Mutating an antibody Fv against a bacterial HIT family protein

The target, a bacterial HIT family protein: MKDCLYCENVEKLNSLMIPICELGCTRLFLFRDQNYYGRCVIAYKEHGKELYDLTKEEAAEFIADMQKVGLAIQKAVDADKINYGMFSDTLAHLHVHIVPKKKGGYGFGGTIVMNPEPAKFLSDEEYQEIIEKIKSNL

The starting antibody Fv: VH: QVQLVQSGAEVKKPGASVKVSCKASGYDLEVFKLHWVRQAPGQGLEWMGYIYIYFNDIKYNEKFKGKATMTSDTSASTAYMELSSLRSDDTAVYYCARRGPTQNSSAYWGQGTTVTVSS VL: DIVMTQSPSTLSASVGDRVTITCKASQSIDSYLAWYQQKPGKAPKLLISDASKLQSGVPSRFSGSGSGTEFTLTISSLQPDDFATYFCQQVATGTRTFGQGTKLEIK

A model of the two together, with the target as the first chain:
Amino acid sequence: MKDCLYCENVEKLNSLMIPICELGCTRLFLFRDQNYYGRCVIAYKEHGKELYDLTKEEAAEFIADMQKVGLAIQKAVDADKINYGMFSDTLAHLHVHIVPKKKGGYGFGGTIVMNPEPAKFLSDEEYQEIIEKIKSNL
Amino acid sequence: QVQLVQSGAEVKKPGASVKVSCKASGYDLEVFKLHWVRQAPGQGLEWMGYIYIYFNDIKYNEKFKGKATMTSDTSASTAYMELSSLRSDDTAVYYCARRGPTQNSSAYWGQGTTVTVSS
Amino acid sequence: DIVMTQSPSTLSASVGDRVTITCKASQSIDSYLAWYQQKPGKAPKLLISDASKLQSGVPSRFSGSGSGTEFTLTISSLQPDDFATYFCQQVATGTRTFGQGTKLEIK
Repeated sequence: MKDCLYCENVEKLNSLMIPICELGCTRLFLFRDQNYYGRCVIAYKEHGKELYDLTKEEAAEFIADMQKVGLAIQKAVDADKINYGMFSDTLAHLHVHIVPKKKGGYGFGGTIVMNPEPAKFLSDEEYQEIIEKIKSNL
Repeated sequence: QVQLVQSGAEVKKPGASVKVSCKASGYDLEVFKLHWVRQAPGQGLEWMGYIYIYFNDIKYNEKFKGKATMTSDTSASTAYMELSSLRSDDTAVYYCARRGPTQNSSAYWGQGTTVTVSS
Repeated sequence: DIVMTQSPSTLSASVGDRVTITCKASQSIDSYLAWYQQKPGKAPKLLISDASKLQSGVPSRFSGSGSGTEFTLTISSLQPDDFATYFCQQVATGTRTFGQGTKLEIK
């Protein structure tokens, strides 16, 4: 869909996140702001679907991708908790922020801070390192 | 290339309103905060707030709440700042600004829009 | 709110001089500090991000240092093109704050 970040505007999306790989029914991205170290997003391959629009079988595949990514991130960063957030008031493309938290770390015990201040950027080498850690645990 | 091009100078009377535009090119307006900064004649820089479309997040400096309203038109790649109930002390140059690709500081600036409020 | 205090407010110096401008934050901002140059009638230009990271295209005679609450901008050998006003800005919180500025006048 034209003007959708997750559909046809990969360069637009690259300002916010880095592509990692494709999964069963989703695409996996590393979020560039790493205040939550290892924070990722998965986006459903098809535009215009809400979670409640999925068939039973489609929903099971989506949850399986969420589970796979959640576990991979937990192992990659030794997270104490994984939070899952679906927020789409302004974008009609099914996606989930998968957010690792550590006790005593950023934002533990509260809701996800979706837009942390200041943003925490990594070096290119550091991004590659966390991406490889996540991929190796998929 | 990232560019921010602002609307032209405005002369207004007290009590009027003005809407300053900031047209973005070379990037998607939606995926970066766009900051507004003012500079009164002979004065320093004052941060007014930002709009961040992707997160539906608008933040105002408390000083400008009720005075400034920040909006956007994504289809036109344009952000706006409207100033209401203008007074002479609203006379200033107004800038839009955006961070660089890998850091939080304002690497890109509009050319500025002079708003003059005279009785 | 984090208050940023620059000193001096005005600085007169000659071409070739080494000049130093300081900026103090009312609380720690780690290294989330920017330095800008502004010439009359122009928008500010980012010189330094993250307290010490020189921006592309900015001459190497400019340098920044500091962390926490005290920061400096140094011009190692002043050039005529450096006549301008300089501002620091904290970018550590959602509410940004500029210092009041330092006007650099070349003798």

The site spans the target's helical residues Lys12, Ser15 and Leu16, nearby Leu5, and a loop from Met114 to Phe121. The heavy chain makes most of the starting contacts. Numbering runs sequentially along each chain rather than by an antibody scheme. All structures and outcomes here come from a prediction model, and nothing has been measured in a lab.

What happens when heavy-chain Asp28, salt-bridged to target Lys12, and heavy-chain Tyr54, resting against target Leu5 and Leu16, both become Ile? The modelled interface deteriorates sharply, and no reliable binding arrangement emerges. Losing a charge pair, a broad aromatic surface or both could be responsible.

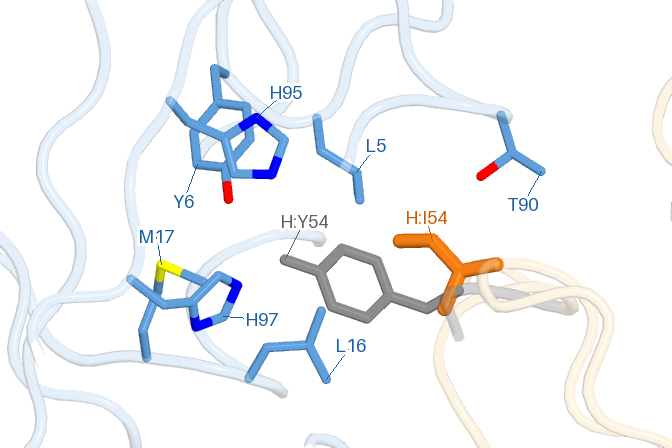
Heavy-chain Tyr54 to Ile is overlaid on the parent's pose near target Leu5 and Leu16, with the old side chain gray, the new one orange and target residues blue. Here and below, any dashes link polar atoms that lie close in one sampled model; a bond that most other predictions lack is treated as absent in the text.

Heavy-chain Phe55 lies against target Met114 and Asn115, while light-chain Thr93 grazes target Glu117. What if both become Arg? The pair is predicted to weaken binding. Heavy-chain Arg55 keeps only the Asn115 contact, light-chain Arg93 forms no salt bridge, and heavy-chain Asp28 trades target Lys12 for Asn9. A charged side chain may be a poor partner for the nonpolar methionine.

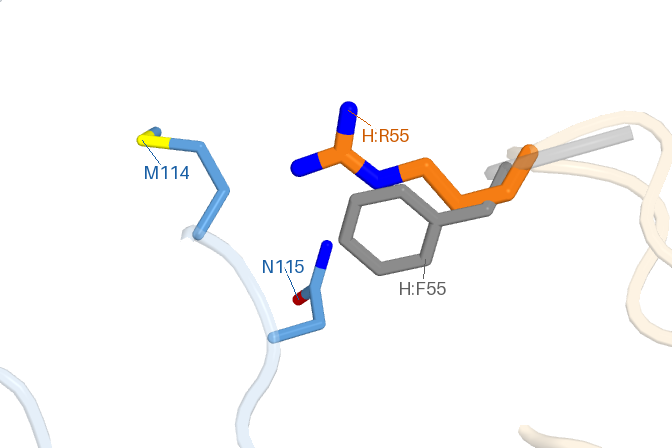
Heavy-chain Phe55 to Arg appears beside target Met114 and Asn115, with the parent overlaid on the new pose.

How do heavy-chain Glu30 to Phe and Tyr54 to Asn fare, given that the first position pairs with target Lys12 and the second covers target Leu5 and Leu16? This mutant is far less likely to bind, by the model, which cannot place it with confidence. Again an acid and the tyrosine disappear together, so their shares of the loss are unknown.

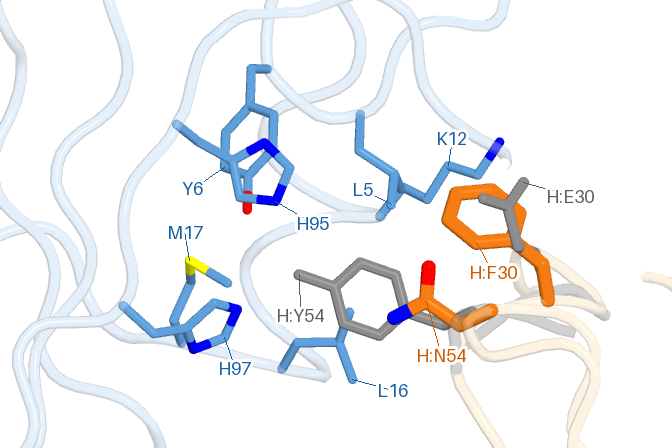
Heavy-chain Glu30 to Phe and Tyr54 to Asn are overlaid on the parent's pose near target Leu5, Lys12 and Leu16.

Heavy-chain Tyr52 touches target Asn115, and heavy-chain Asn56 has no stable partner. What follows from Tyr52 to Phe with Asn56 to Gly? The modelled interface improves, and this becomes the parent sequence for the next comparison. Phe52 keeps its contact, and Gly56 brushes target Thr90. Heavy-chain Tyr54 gains a backbone hydrogen bond to Thr90 and contact with target Leu91, while heavy-chain Glu30 loses its salt bridge and meets target Leu5. Glycine's flexibility may let CDR-H2 settle closer, though either mutation could contribute.

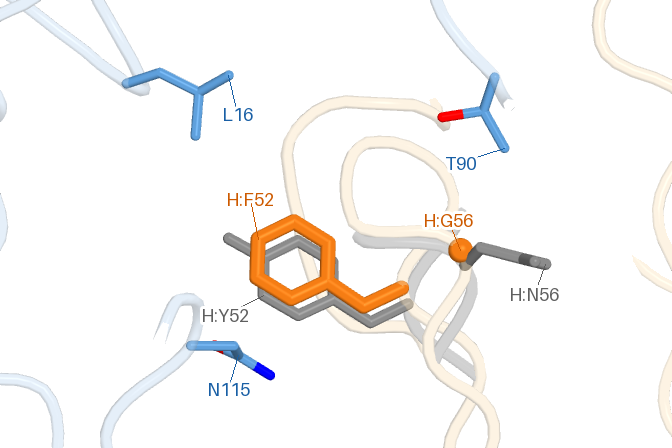
Heavy-chain Tyr52 to Phe and Asn56 to Gly are shown with target Leu16, Thr90 and Asn115.

Heavy-chain Phe32 leans on target Ser15, and heavy-chain Tyr54 now hydrogen bonds to target Tyr6 and His97. What do Phe32 to Gln and Tyr54 to Phe do? The prediction is about the same, so the parent sequence stays. Gln32 only skims the serine. Phe54 loses the hydroxyl's hydrogen bonds but still covers target Leu5, Leu16 and Leu91, suggesting that the ring matters more than its hydroxyl.

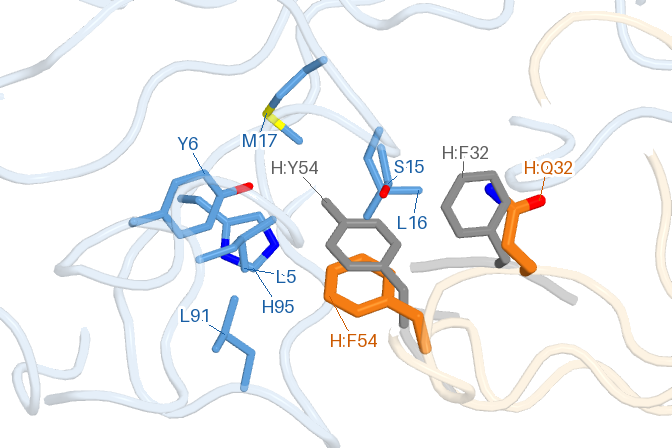
Heavy-chain Phe32 to Gln and Tyr54 to Phe are shown with target Leu5, Tyr6, Ser15, Leu16 and Leu91.

What about heavy-chain Gly56 to Ser, beside target Thr90, with heavy-chain Arg99 to Ser, where the arginine lies against target Phe121? The modelled interaction holds level, and neither mutation is kept. Ser56 still brushes the threonine, while Ser99 has no lasting contact. Neither the glycine nor the arginine seems essential.

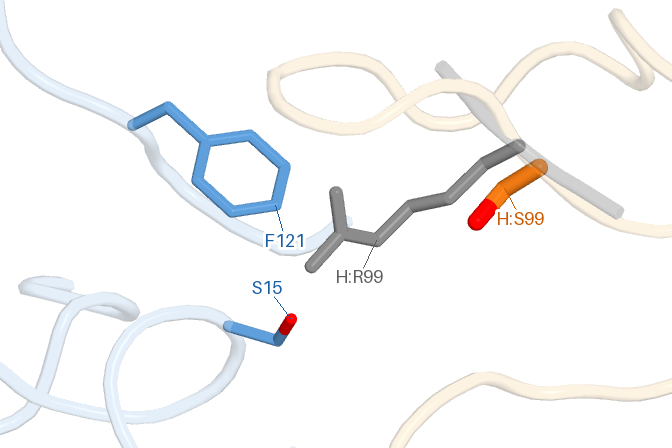
Heavy-chain Arg99 to Ser is shown with target Ser15 and Phe121.

Heavy-chain Phe32 contacts target Ser15, and heavy-chain Thr102 just reaches target Phe121. How does Phe32 to His with Thr102 to Leu compare? It is a predicted loss. His32 adds a hydrogen bond to the serine and Leu102 settles against Phe121, although heavy-chain Tyr54 loses target Leu91. These contacts do not readily explain the result.

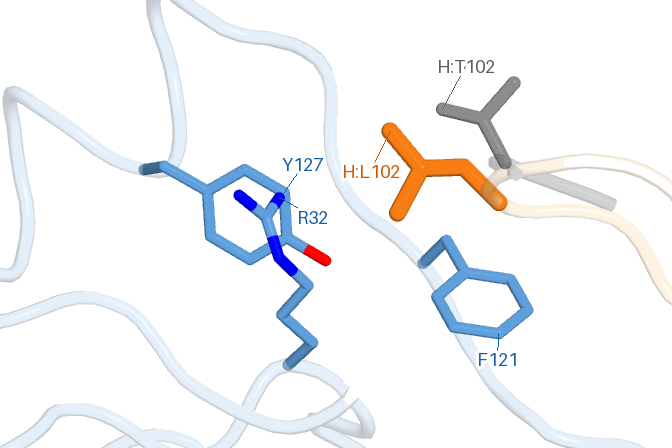
Heavy-chain Thr102 to Leu is shown with target Arg32, Phe121 and Tyr127.

What comes of heavy-chain Val31 to His and Arg99 to Pro, when the valine nestles against target Leu5 and Leu16 and the arginine against target Phe121? The modelled interaction gets weaker, and the antibody docks differently. Its His31 now meets target Val10 and Glu11, and its Pro99 meets target Glu8. Histidine may fit poorly by the leucines, or proline may reshape CDR-H3.

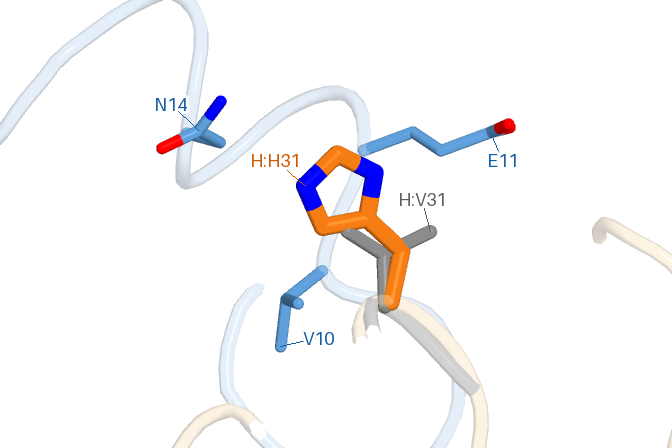
Heavy-chain Val31 to His appears near target Val10, Glu11 and Asn14, with the parent overlaid on the new pose.

Heavy-chain Asp28 pairs with target Lys12, and heavy-chain Phe55 contacts target Phe31, Met114 and Asn115. What is the effect of Asp28 to Ser with Phe55 to Leu? Predicted binding is essentially unchanged, and the parent sequence stands. Ser28 touches the lysine without a salt bridge, Leu55 retains Met114 and Asn115, and heavy-chain Lys33 gains a hydrogen bond to Asn115. This salt bridge looks dispensable, which points toward Tyr54 as the costlier loss in the double Ile mutant.

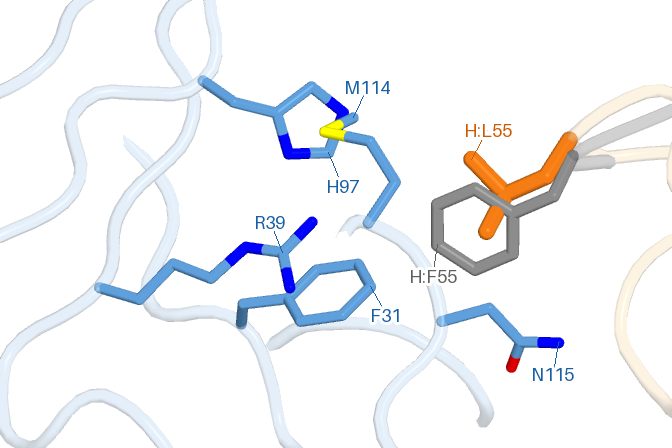
Heavy-chain Phe55 to Leu is shown with target Phe31, Met114 and Asn115.

What if heavy-chain Arg99 to Glu and Thr102 to Gly join light-chain Ser31 to Lys? The arginine rests on target Phe121, the threonine grazes it, and the serine has no regular contact. The result is a predicted gain, and all three enter the parent sequence. None of the new residues engages the target firmly, but heavy-chain Tyr50 now touches and hydrogen bonds to target Glu117. The benefit may be indirect, perhaps through the shape of CDR-H3.

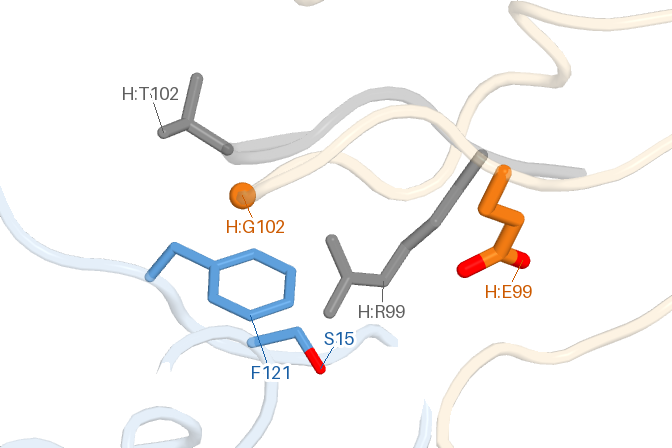
Heavy-chain Arg99 to Glu and Thr102 to Gly are shown with target Ser15 and Phe121.

Heavy-chain Tyr50 hydrogen bonds to target Asn115 and Glu117, while heavy-chain Phe55 covers target Phe31, Met114 and Asn115. How do Tyr50 to Arg and Phe55 to Pro fare? The modelled interface deteriorates. Arg50 forms a salt bridge with Glu117, but Pro55 keeps only Asn115, and heavy-chain Tyr54 loses its Phe31 contact and its hydrogen bonds to target Tyr6 and His97. Proline may offer too little surface and disturb its neighbor.

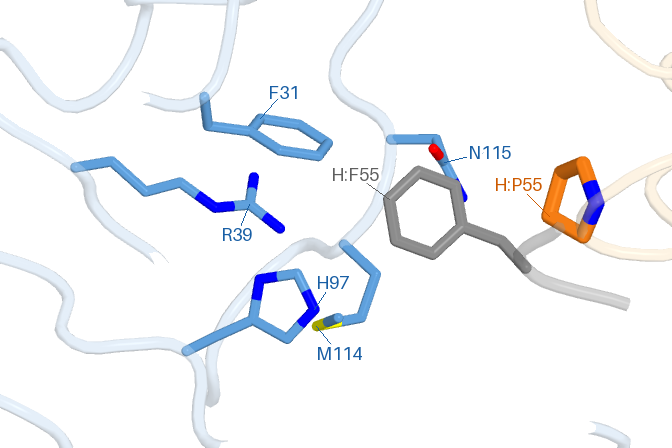
Heavy-chain Phe55 to Pro is shown with target Phe31, His97, Met114 and Asn115.

What results from heavy-chain Val31 to Thr and Asn104 to Arg with light-chain Arg96 to Glu? In the parent sequence, the valine touches target Leu5 and Leu16, the asparagine holds target Pro118 and Ala119, and the arginine pairs with target Glu117. The combination is predicted to weaken binding greatly, leaving no dependable pose. Repulsion between the new glutamate and Glu117 is plausible, but the other mutations could also be responsible.

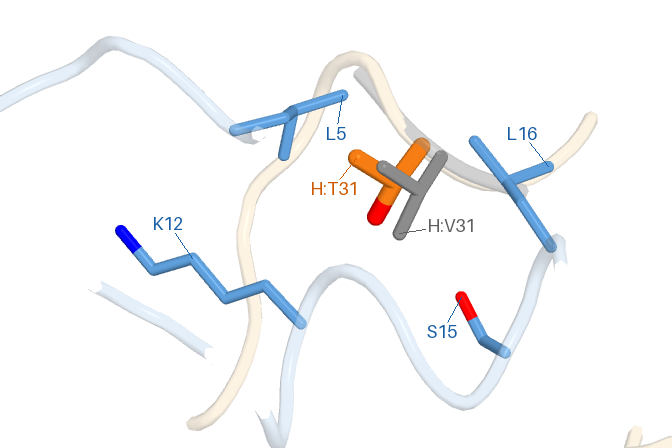
Heavy-chain Val31 to Thr is overlaid on the parent's pose near target Leu5, Lys12, Ser15 and Leu16.

Target Glu117 forms a salt bridge with heavy-chain Lys33 and lightly touches light-chain Gly94, while heavy-chain Tyr54 sits among target Leu5, Leu16, Phe31 and Leu91. What do Lys33 to Asn, Gly94 to Tyr and Tyr54 to Met do? They bring a large predicted loss, with no trustworthy placement. The missing charge, the missing ring and the added bulk are all possible causes.

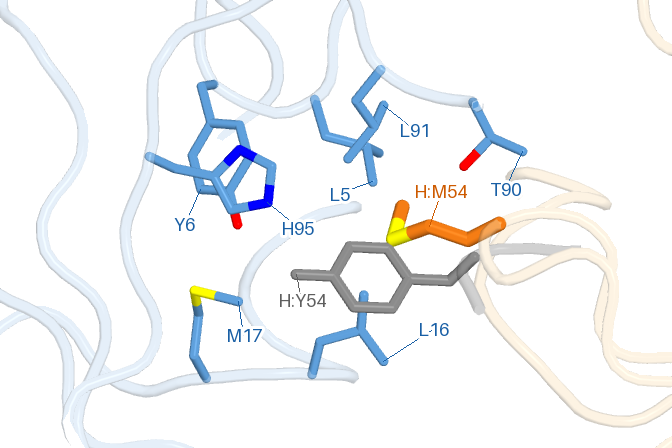
Heavy-chain Tyr54 to Met is overlaid on the parent's pose near target Leu5, Leu16 and Leu91.

How about heavy-chain Tyr50 to Ala and Tyr54 to Arg, replacing the partner of target Asn115 and Glu117 and the ring among the target's leucines? By the model, this mutant is much less likely to bind, and its position is uncertain. A charge probably suits that largely nonpolar pocket badly, although the alanine may add to the cost.

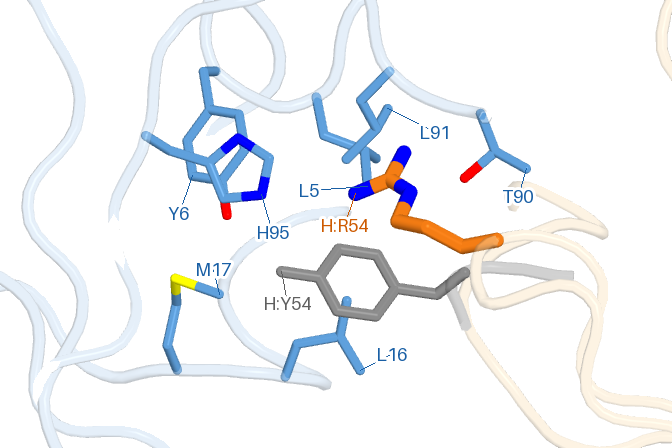
Heavy-chain Tyr54 to Arg is overlaid on the parent's pose near target Leu5, Leu16 and Leu91.

What if heavy-chain Tyr50, bonded to target Asn115 and Glu117, becomes Asn, and heavy-chain Phe55, against target Phe31, Met114 and Asn115, becomes Tyr? The prediction hardly moves, and the parent sequence is retained. Asn50 makes no consistent contact, while Tyr55 keeps the ring's partners and adds a hydrogen bond to the Met114 backbone. The changes may offset each other, or Tyr50 may contribute little.

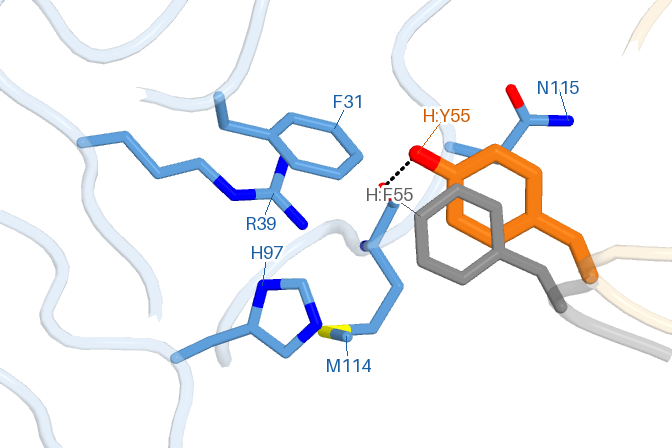
Heavy-chain Phe55 to Tyr is shown with target Phe31, Met114 and Asn115.

Heavy-chain Phe32 rests on target Ser15, and light-chain Tyr32 on target Pro118. What follows from Phe32 to Thr with Tyr32 to Ile? The modelled interaction gets weaker, and both smaller side chains only skim their partners. Aromatic rings stack well on proline, and Gln is tolerated at the heavy-chain position, so the light-chain mutation is the likelier cause, though it is not tested alone.

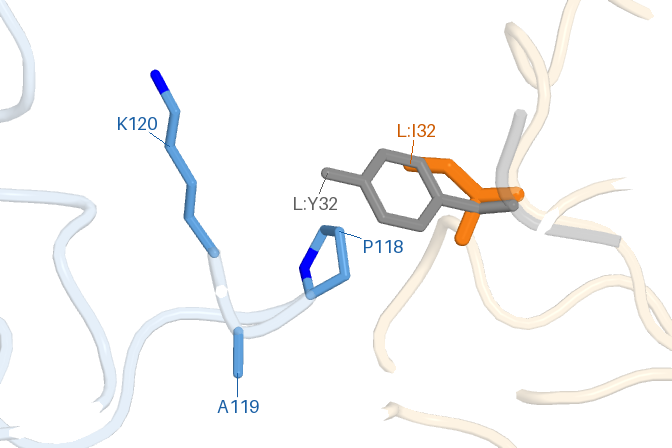
Light-chain Tyr32 to Ile is shown with target Pro118, Ala119 and Lys120.

Heavy-chain Pro101 has no stable target contact, and light-chain Ala92 grazes target Glu117 and Pro118. What do Pro101 to Asp and Ala92 to Gly do? They are predicted to strengthen binding, and both are kept. Asp101 has no stable partner either, and Gly92 just brushes Pro118, but heavy-chain Val31 gains a backbone hydrogen bond to target Ser15. Direct contacts explain little here, though freer loops may seat better.

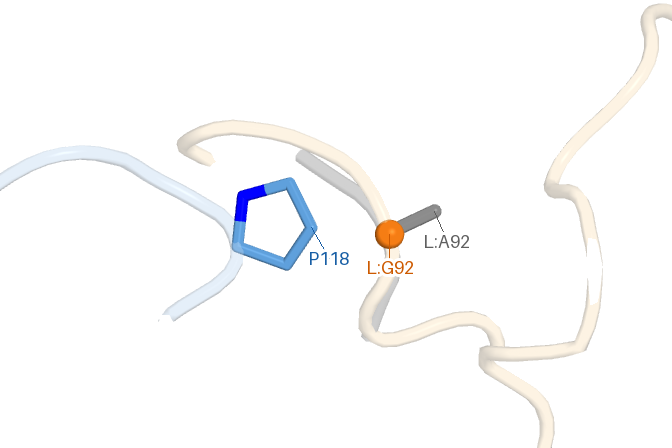
Light-chain Ala92 to Gly is shown with target Pro118.

That mutant is the best design overall, with a confidently modelled interface and a large predicted gain over the start. It carries heavy-chain Tyr52 to Phe, Asn56 to Gly, Arg99 to Glu, Pro101 to Asp and Thr102 to Gly, plus light-chain Ser31 to Lys and Ala92 to Gly.

Its sequence: VH: QVQLVQSGAEVKKPGASVKVSCKASGYDLEVFKLHWVRQAPGQGLEWMGYIFIYFGDIKYNEKFKGKATMTSDTSASTAYMELSSLRSDDTAVYYCAREGDGQNSSAYWGQGTTVTVSS VL: DIVMTQSPSTLSASVGDRVTITCKASQSIDKYLAWYQQKPGKAPKLLISDASKLQSGVPSRFSGSGSGTEFTLTISSLQPDDFATYFCQQVGTGTRTFGQGTKLEIK

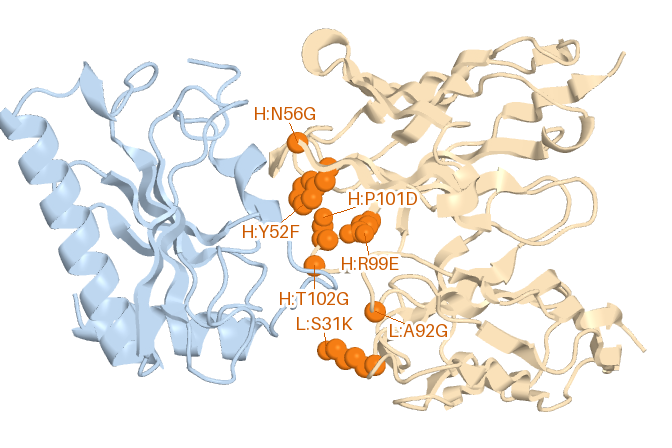
The final complex shows the target in pale blue, the antibody in pale orange and side chains that differ from the start as orange spheres.

Against this target, the predictions favor an aromatic ring at heavy-chain position 54, beside target Leu5, Leu16 and Phe31. Tyr or Phe serves, whereas every mutant with Ile, Asn, Met or Arg there shows a large predicted loss, always alongside other mutations. Heavy-chain position 55 suits a sizeable hydrophobic residue that reaches target Met114, such as Phe, Leu or Tyr, rather than Arg or Pro.

Around that core, the favored designs keep heavy-chain Val31 against the target's leucines, light-chain Tyr32 on target Pro118, and heavy-chain Asn104 bonded to the backbone of target Ala119. They also meet target Glu117 with the positive charges of heavy-chain Lys33 and light-chain Arg96, while salt bridges to target Lys12 appear less important. Each predicted gain includes a new glycine at the edge of the interface, though none isolates its effect. The predictions thus favor adjusting the surrounding loops, while avoiding charge in the hydrophobic core or the removal of Glu117's positive partners.